Recognition of the TonB C-terminal domain by an antibody Fv

The antibody covered a surface of the TonB C-terminal domain where helices lay beside a set of strands. Hydrophobic side chains lined the seam between them, and one strand offered an exposed backbone edge.

Target sequence: MARRRIQLVWLVAALLLVCSARARAEEEKVNTIREAIAKIGSCWKPPPLARANPIDITVIVSFNRAGEILGRPRITYESEQATDNDRVEYRVAVMEALQRCSPMPFTDSMAGAVAGRPFAIQFHNRKPPPPQPTEKRAWLTPKIL

Starting heavy and light chains: VH: QVQLVQSGAEVKKPGSSVKVSCKASGGNFKNLVLSWVRQAPGQGLEWMGWIIPGDGKTNYAQKFQGRVIITADESSNTAYMELNSLKSEDTAVYYCAKRLPYEYGNIKLFLLNALDIWGQGTMVTVSS VL: DIVLTQTPLSLPVSLGDQASISCRSSQSLSHGDDDTFLHWYLQKPGQSPKLLIYKVSNRASGVPDRFSGSGSGTDFTLKISRVEAEDLGVYFCSQNIISHPITFGAGTKLELK

Computed backbone of the complex, before any changes:
């Protein structure tokens, strides 16, 4: 009686852990562009302000169907005001972010849509700009001449 | 704010080539993804291809594969579209345009959104 | 390639009218809860196209709130609540979903009766 109840408790606990892991894995599957950019954002840990000035850094990266990085990511842009230290800190942080996200947990559908295609991804550490107010633009007014 | 300024109108004979330029200012050229779109007189819009100037990668519409060459010169902040073996049906206004960034948190994608800034267009006339 | 069919091709209006322009895609542009990459442009004679609405319903900078976009799947609509003279021109829908080349609708000419 006591050994059977103890075994049952461990079996139920193991089943609950498996169910929780399975549910968590399904919630983390990437099936949309919004989910992909959110996943990459969750992997992004910018250098602390005490270690580097905030800069923008752009990387070109491709993924295979398994969500692994295809080839070598290429840094194509770093903010012009960046110091040598800022560049080192942000390059490392970008590569660590890509490693934390690899493999991307693509669904079969998403994998088919994204495999082999280059993505130009900018990482930054700025607050979003405030929303712009609505205003008329000159292109909505007929031009004379 | 980004501005795109294109080269002037051209008149070409069939079988020749044209090279249209698109100079970017007021932004960061390496962060642009530039598309080329054409419009025949009285017709709709037709996408030709794009370039990532920062690494030179291109993608061409199947219709233009083998005739179009899109390049970028980072030193002059200028992209180029060359169309070879011109025919009369290539008579059109040729536009360059940039992508609106797709933003989420601290991440931007440059390949996925609408064309928000367009050049003024370059009229290319192909006639004998 | 994804074909976008606009209706009507010509839309005669009086100033102050409400206008509605349809864009139908040859396949669904929706995918789960993802953003839908369906956009609207306005082109006036002798001018470049200008971005009006992006991702179905988001107004570009400086676009007045009389412009609205809606839709999902294969069916999309641009509405103008009260047409002004500056709104006349040709409206194009466009898609750029990741696995396909960019395509445009044939255009809808908004013109005075």
């Amino acid at each position: 009686m006591a050994r059977r109840r103890i075994q049952l408790v461990w079996l139920v606990a193991a089943l609950l852990l498996v169910c929780s892991a399975r549910a968590r894995a399904e919630e983390e599957k990437v099936n949309t562009i919004r989910e992909a950019i959110a996943k990459i954002g969750s992997c992004w840990k910018p250098p602390p302000l005490a270690r580097a000035n905030p800069i923008d850094i752009t990387v070109i990266v491709s993924f295979n169907r398994a969500g692994e990085i295809l080839g070598r990511p290429r840094i194509t842009y770093e903010s012009e005001q960046a110091t040598d230290n800022d560049r080192v800190e942000y390059r490392v942080a970008v590569m660590e972010a890509l490693q934390r996200c690899s493999p991307m947990p693509f669904t079969d559908s998403m994998a088919g849509a994204v495999a082999g295609r280059p993505f130009a991804i900018q990482f930054h550490n700025r607050k979003p700009p405030p929303p712009q107010p609505t205003e008329k633009r000159a292109w909505l007014t007929p031009k004379i001449l | 704010q980004v501005q795109l300024v294109q080269s002037g109108a051209e008149v070409k004979k069939p079988g020749s080539s044209v090279k249209v330029s698109c100079k970017a200012s007021g932004g960061n050229f390496k962060n642009l993804v530039l598309s080329w779109v054409r419009q025949a007189p009285g017709q709709g819009l037709e996408w030709m291809g794009w370039i990532i100037p920062g690494d030179g990668k291109t993608n061409y519409a199947q219709k233009f594969q083998g005739r179009v060459i899109i390049t970028a010169d980072e030193s002059s902040n200028t992209a180029y579209m060359e169309l070879n073996s011109l025919k009369s049906e290539d008579t059109a206004v040729y536009y360059c345009a940039k992508r609106l960034p797709y933003e989420y948190g601290n991440i931007k994608l440059f390949l996925l959104n609408a064309l928000d800034i367009w050049g003024q267009g370059t009229m290319v006339t192909v006639s004998s | 390639d994804i074909v976008l069919t606009q209706t009507p091709l010509s839309l005669p209006v009086s100033l102050g009218d409400q206008a509605s322009i349809s864009c139908r895609s040859s396949q669904s542009l929706s995918h789960g809860d993802d953003d839908t990459f369906l956009h609207w442009y306005l082109q006036k004679p002798g001018q470049s196209p200008k971005l009006l609405i992006y991702k179905v319903s988001n107004r570009a900078s400086g676009v007045p709130d009389r412009f609205s976009g809606s839709g999902s799947g294969t069916d999309f609509t641009l509405k103008i609540s009260r047409v002004e003279a500056e709104d006349l021109g040709v409206y194009f829908c466009s898609q750029n979903i990741i696995s396909h080349p960019i395509t445009f609708g044939a255009g809808t000419k908004l013109e005075l009766k």

All structures and binding outcomes here were computed predictions, and none came from an experiment. Residues are numbered sequentially along each chain, not by an antibody convention. Each variant was made from, and compared with, the parent sequence, meaning the best design up to that point.

1. The first variant was heavy-chain N31H+L109F. N31, in CDR-H1, hydrogen-bonded to target T58 and lay against Y77, while L109, in CDR-H3, touched target I37 and I121. The pair ranked far worse and was dropped. H31 added a hydrogen bond to target Q122 and F109 kept the leucine's partners, so the contacts did not explain the loss.

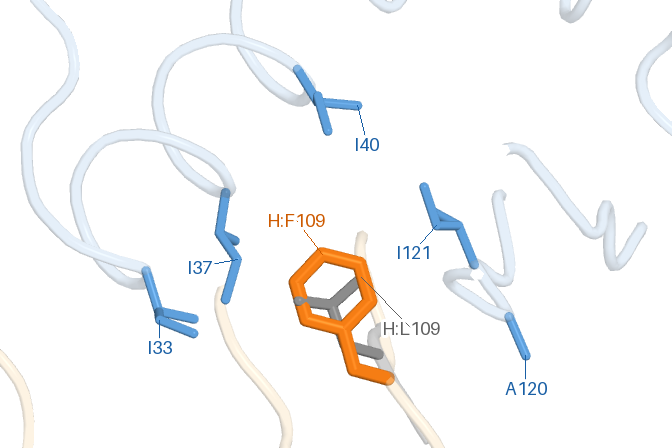
Heavy-chain L109F near target I37, I40 and I121, with the old side chain gray, the new one orange and target residues blue. Throughout, dashed lines are the polar contacts of just the one model drawn; the text goes by what most predictions agree on, which may be fewer bonds.

2. Heavy-chain N31H + light-chain H31K paired the same histidine with a change in CDR-L1, where H31 touched target N31 and T32 and hydrogen-bonded to the backbone of the former. This variant was predicted to improve binding and became the parent sequence. The lysine kept those contacts and reached target S109 with a new hydrogen bond, while the heavy-chain histidine added packing against target T58. The lysine's longer reach may have helped, but neither change was tested alone.

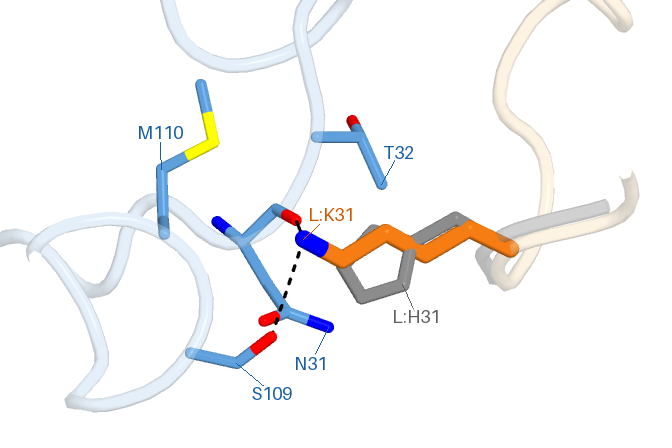
Light-chain H31K beside target N31, T32 and S109.

3. Heavy-chain F110L + light-chain I98L placed leucine in both CDR3 loops. F110 rested on target A120 and Q122 and paired with the A120 backbone; I98 touched target I33 and F119 and made a backbone hydrogen bond to R117. The ranking hardly moved, and the parent sequence stayed. L110 kept the backbone pairing but left Q122, and L98 traded F119 and R117 for target A113. Both sites appeared to tolerate a different hydrophobic shape.

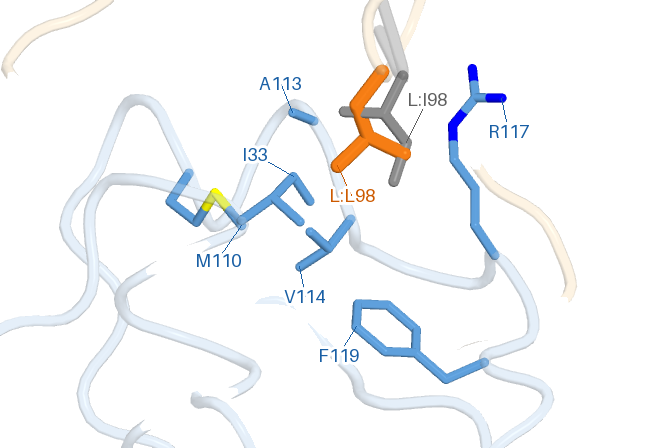
Light-chain I98L among target I33, A113, R117 and F119.

4. Next came heavy-chain N106Y + light-chain I98R. N106 lay against target H124 and paired with its backbone, and I98 sat on target I33 and F119. The variant was predicted to impair binding severely and was discarded. The complex could not be modelled reliably, leaving no new contacts to interpret. A charge on a hydrophobic patch, near target R117, was a plausible liability, as was a bulky ring at the strand's end.

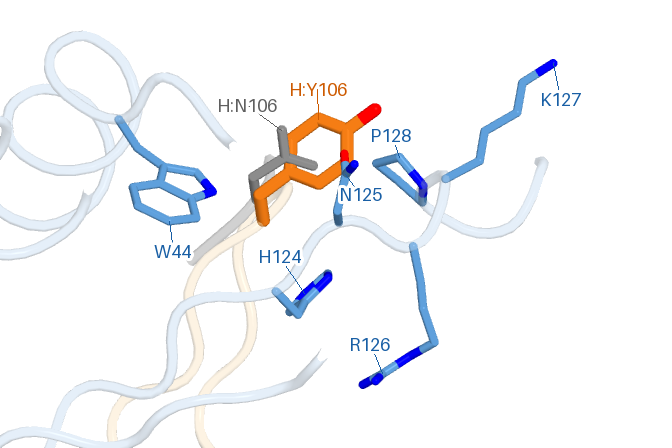
Heavy-chain N106Y near target W44, H124 and R126.

5. Heavy-chain Y102F + light-chain S99F removed a hydroxyl from the ring covering target I33 and I37 and enlarged a CDR-L3 serine that touched target A113. It ranked worse and was not kept. F102 retained its partners and added target R34, while F99 moved onto target V114 and R117. Light-chain K31 and D34 lost packing on target N31 and T32, respectively, so a small shift of CDR-L1 may have offset the gains.

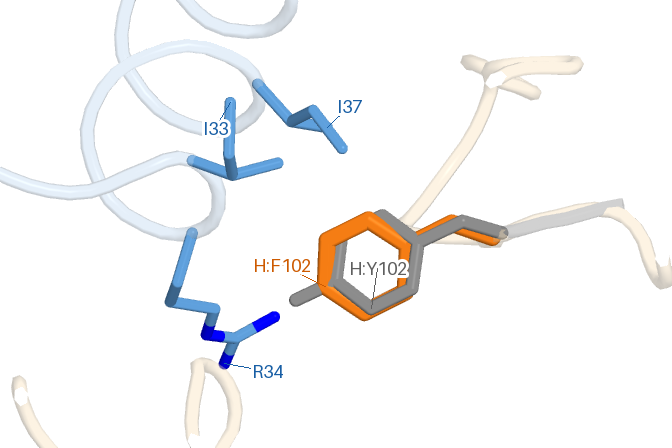
Heavy-chain Y102F against target I33, R34 and I37.

6. Heavy-chain H31P+D55V altered the residues facing the target's strands. H31 hydrogen-bonded to target T58 and touched Y77, and D55, in CDR-H2, lay on target I60. The variant ranked better and became the parent sequence. P31 kept only the Y77 contact, while V55 touched both I60 and target R74. Valine probably suited the isoleucine better than a carboxylate did, and proline may have stiffened its loop, although their contributions could not be separated.

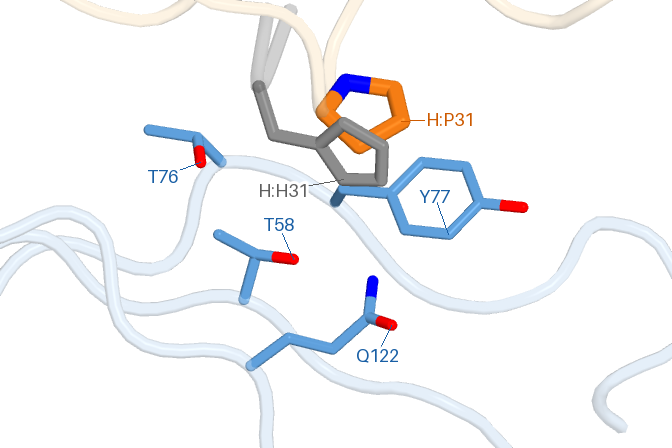
Heavy-chain H31P near target T58, Y77 and Q122.

7. Light-chain D33R+S99R introduced arginines where D33 made a backbone hydrogen bond to target R34 and S99 touched target A113. A large loss of binding was predicted, and both changes were abandoned. R33 only grazed R34; R99 gained a hydrogen bond to the target G112 backbone, but light-chain I98 came off target F119. Added positive charge near target R34 and R117 was a likely cost.

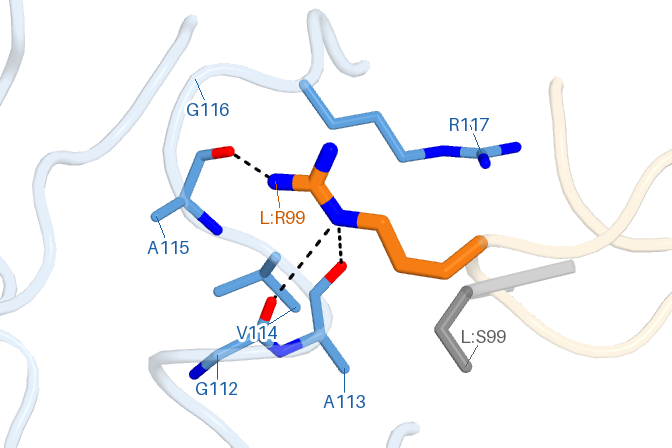
Light-chain S99R beside target G112, A113 and R117.

8. In heavy-chain G54R + light-chain D35I, the glycine had scarcely reached target T76, whereas the aspartate had formed a salt bridge with target R34. This variant ranked far below the parent sequence, which was retained. R54 lay on T76 and I35 on R34, but the salt bridge was gone, and heavy-chain I52 and V55 left target P118 and I60, respectively. Either the lost charge pair or a displaced CDR-H2 could have been responsible.

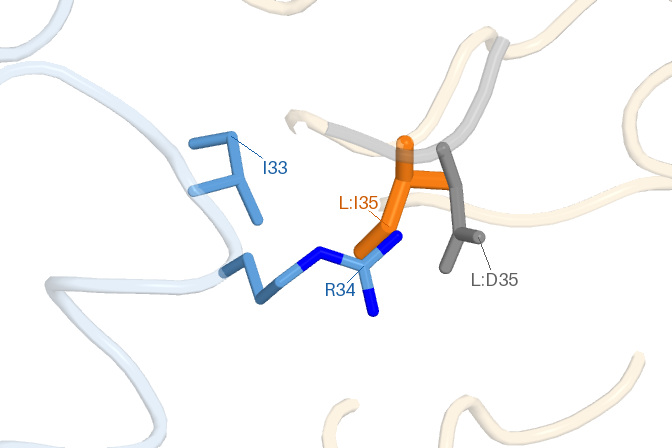
Light-chain D35I next to target I33 and R34.

9. Heavy-chain N28M+V33I enlarged two CDR-H1 residues, the first resting on target Y77 and the second just brushing target A120. Predicted binding was essentially unchanged, so neither was adopted. M28 stayed on Y77 and I33 settled against A120. A little more hydrophobic surface here seemed to be accommodated without reward.

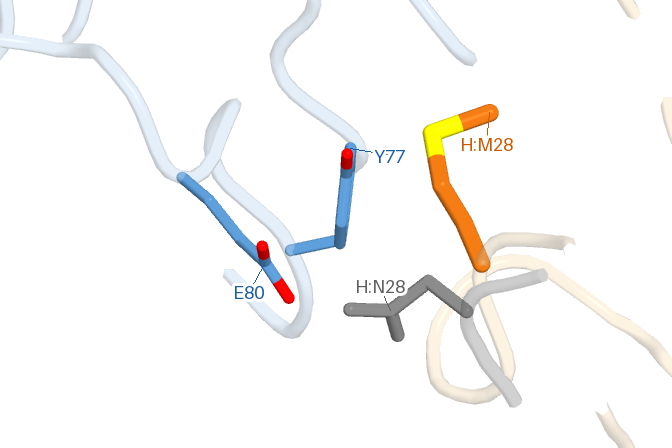
Heavy-chain N28M near target Y77 and E80.

10. Heavy-chain V55L+G105T lengthened the side chain on target I60 and R74 and replaced a CDR-H3 glycine whose backbone hydrogen-bonded to target H124. The result ranked much worse and was set aside. L55 kept the valine's partners, but T105 lost the hydrogen bond and made only glancing contact with target G41 and H124. The loop may have needed a backbone shape available to glycine, though the leucine could also have contributed.

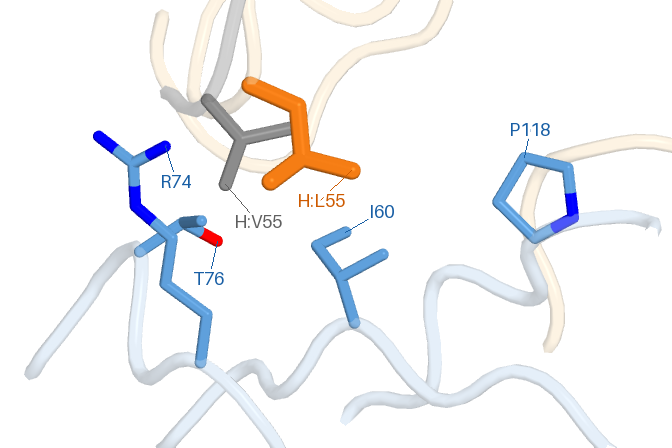
Heavy-chain V55L among target I60, R74, T76 and P118.

11. Heavy-chain K30F+P31V replaced neighbors that both leaned on target Y77. The pair was predicted to impair binding greatly and was rejected. Neither new residue held a consistent contact with the target. Covering Y77 seemed to depend more on the shape of CDR-H1 than on how hydrophobic its side chains were.

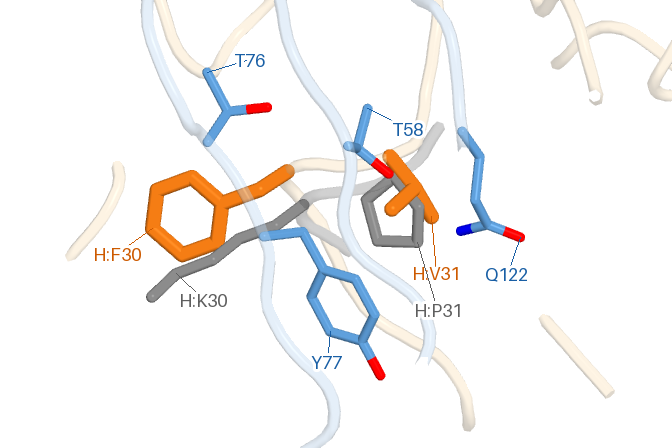
Heavy-chain K30F+P31V near target T58, T76 and Y77.

12. Light-chain D33E+S99F lengthened the acid whose backbone bonded to target R34 and again put a ring in place of the serine on target A113. It ranked level with the parent sequence, which remained in use. E33 lost the hydrogen bond, and F99 spread over target V114, R117 and F119 as light-chain I98 left F119. The ring seemed to exchange contacts with its neighbor, and in neither pairing had it brought a net gain.

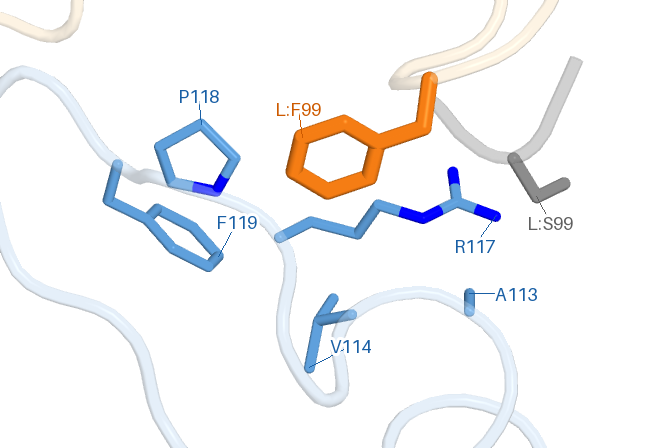
Light-chain S99F beside target V114, R117 and F119.

13. Heavy-chain K108L + light-chain S99T changed a lysine that lay on target Q122 and paired with its backbone, close to the like charge of target R126, along with the serine on target A113. The variant ranked far worse and went no further. L108 kept the pairing and added target H124, T99 stayed on A113, and heavy-chain W50 left target P118. These modest differences did not account for so large a loss, particularly with an apparent repulsion removed.

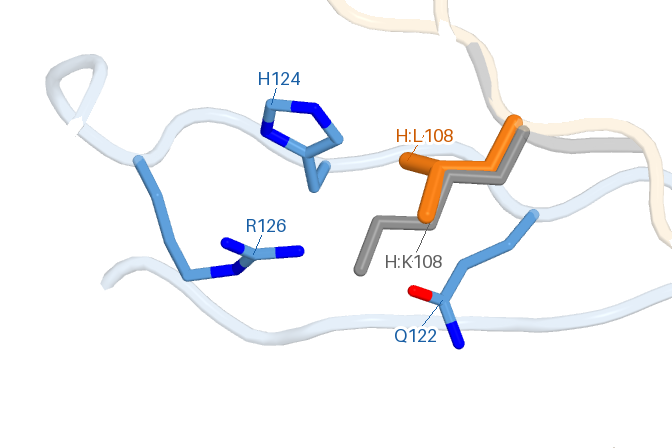
Heavy-chain K108L near target Q122, H124 and R126.

14. Heavy-chain Y104L+F110Y altered the CDR-H3 rings covering target I37 and A38 on the helix and target A120 and Q122 on the strand. No clear change in binding was predicted, and the parent sequence stood. L104 covered the same helical patch, and Y110 kept the backbone pairing while adding a hydrogen bond to Q122. Position 104 apparently did not need a ring, and the new bond may have merely replaced one to water.

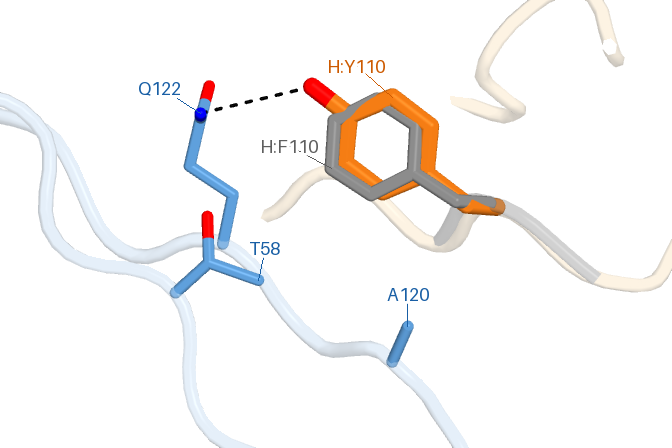
Heavy-chain F110Y beside target T58, A120 and Q122.

15. Heavy-chain L109W+L112T enlarged the residue between target I37 and I121 and shrank the one on target I33. The ranking fell sharply, and the variant was dropped. W109 reached further, to target A36, I40 and F119, while T112 still touched I33. Tryptophan may have crowded the seam, or threonine may have been too small and polar to cover the isoleucine.

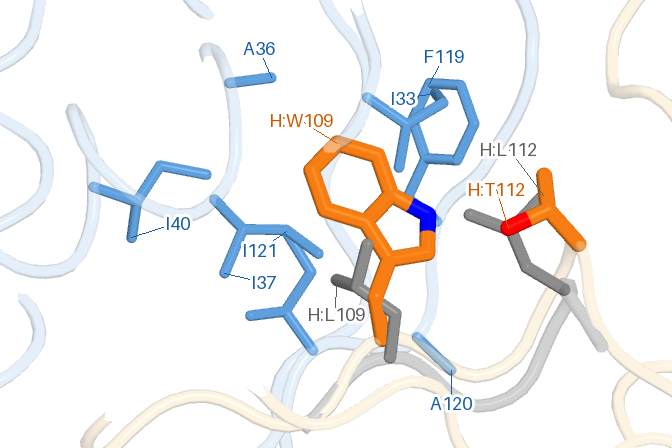
Heavy-chain L109W+L112T among target I33, I37, I40, F119 and I121.

16. Heavy-chain K57R + light-chain S99T made conservative changes at residues touching target P118 and A113, respectively. They were predicted to impair binding and were not carried forward. Both kept their partners, but light-chain K31 lost its hold on target N31, and light-chain D33 its bond to target R34. A loosened CDR-L1 was a possible cause. Both variants containing S99T had now ranked worse, though neither isolated it.

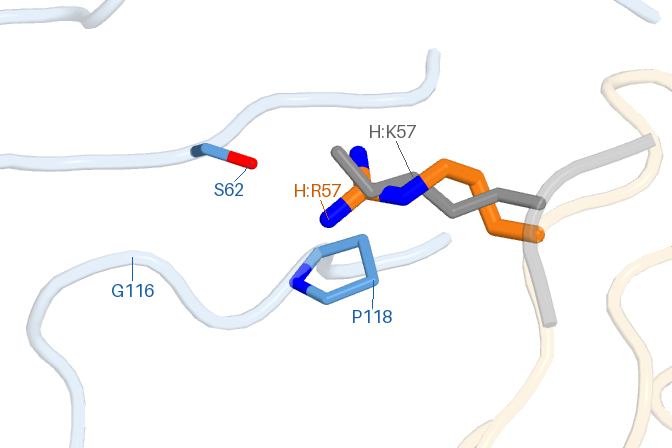
Heavy-chain K57R near target S62, G116 and P118.

17. Heavy-chain L109F+L111N revisited the leucine on target I37 and I121, together with another that only skimmed target P118. The variant ranked better and became the parent sequence. F109 now touched target I33, I37, I40, F119 and I121, while N111 hydrogen-bonded to the target backbone at P118 and A120 and lay against F119 and A120. In variant 1, the same phenylalanine had gained no new partners and accompanied a large loss. Asparagine may have anchored the loop so that the ring could settle into the seam, although the parent sequence had also changed in between.

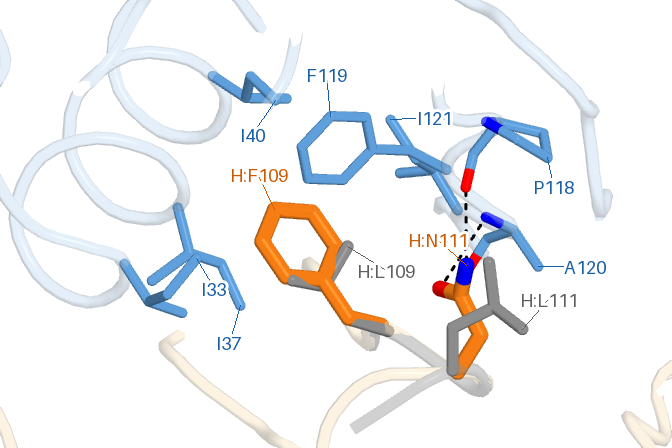
Heavy-chain L109F+L111N among target I33, I37, P118, F119, A120 and I121.

Variant 17 was the best design overall. It carried heavy-chain N31P+D55V+L109F+L111N and light-chain H31K, ranked far better than the starting antibody, and had a confidently predicted interface.

Final sequences: VH: QVQLVQSGAEVKKPGSSVKVSCKASGGNFKPLVLSWVRQAPGQGLEWMGWIIPGVGKTNYAQKFQGRVIITADESSNTAYMELNSLKSEDTAVYYCAKRLPYEYGNIKFFNLNALDIWGQGTMVTVSS VL: DIVLTQTPLSLPVSLGDQASISCRSSQSLSKGDDDTFLHWYLQKPGQSPKLLIYKVSNRASGVPDRFSGSGSGTDFTLKISRVEAEDLGVYFCSQNIISHPITFGAGTKLELK

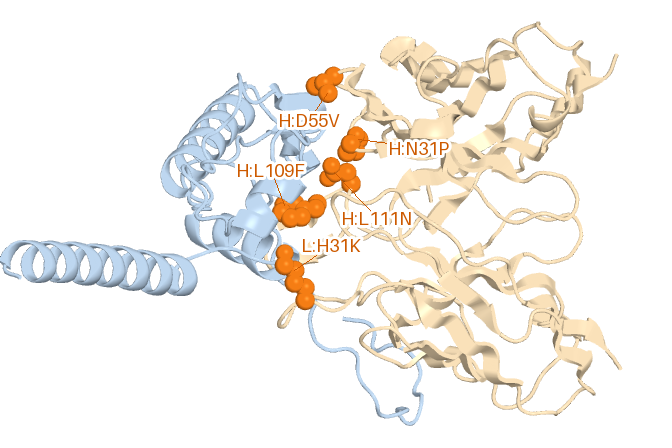
The whole final complex, with the target pale blue, the antibody pale orange and side chains that differ from the start as orange spheres.

The predictions favored a CDR-H3 that filled the target's hydrophobic seam while pairing with its strand edge. Heavy-chain Y102, I107, F109 and L112, with light-chain I98, covered the surface formed by target I33, I37, I40, W44, F119, I121 and F123. The backbones of heavy-chain residues 105, 106, 108 and 110 bonded to target H124, Q122 and A120, and the small polar side chain of N111 extended that bonding to P118. Phenylalanine at 109 was favored in the company of this asparagine, while positions 104 and 110 tolerated either an aromatic ring or leucine.

Around this core, the favored design placed heavy-chain valine 55 on target I60, proline 31 on target Y77, light-chain lysine 31 by target N31, and light-chain aspartates near target R34. Since every change was tested in a pair, the cautions are inferences. The predictions argued against arginine at light-chain 33, 98 or 99, loss of light-chain D35, replacement of heavy-chain G54, G105 or K108, and reshaping of heavy-chain K30 and P31. They also disfavored tyrosine at heavy-chain 106 and tryptophan at 109 combined with threonine at 112. Hydrophobic side chains that fitted the seam, held in place by hydrogen bonds to the target backbone, fared better than added bulk.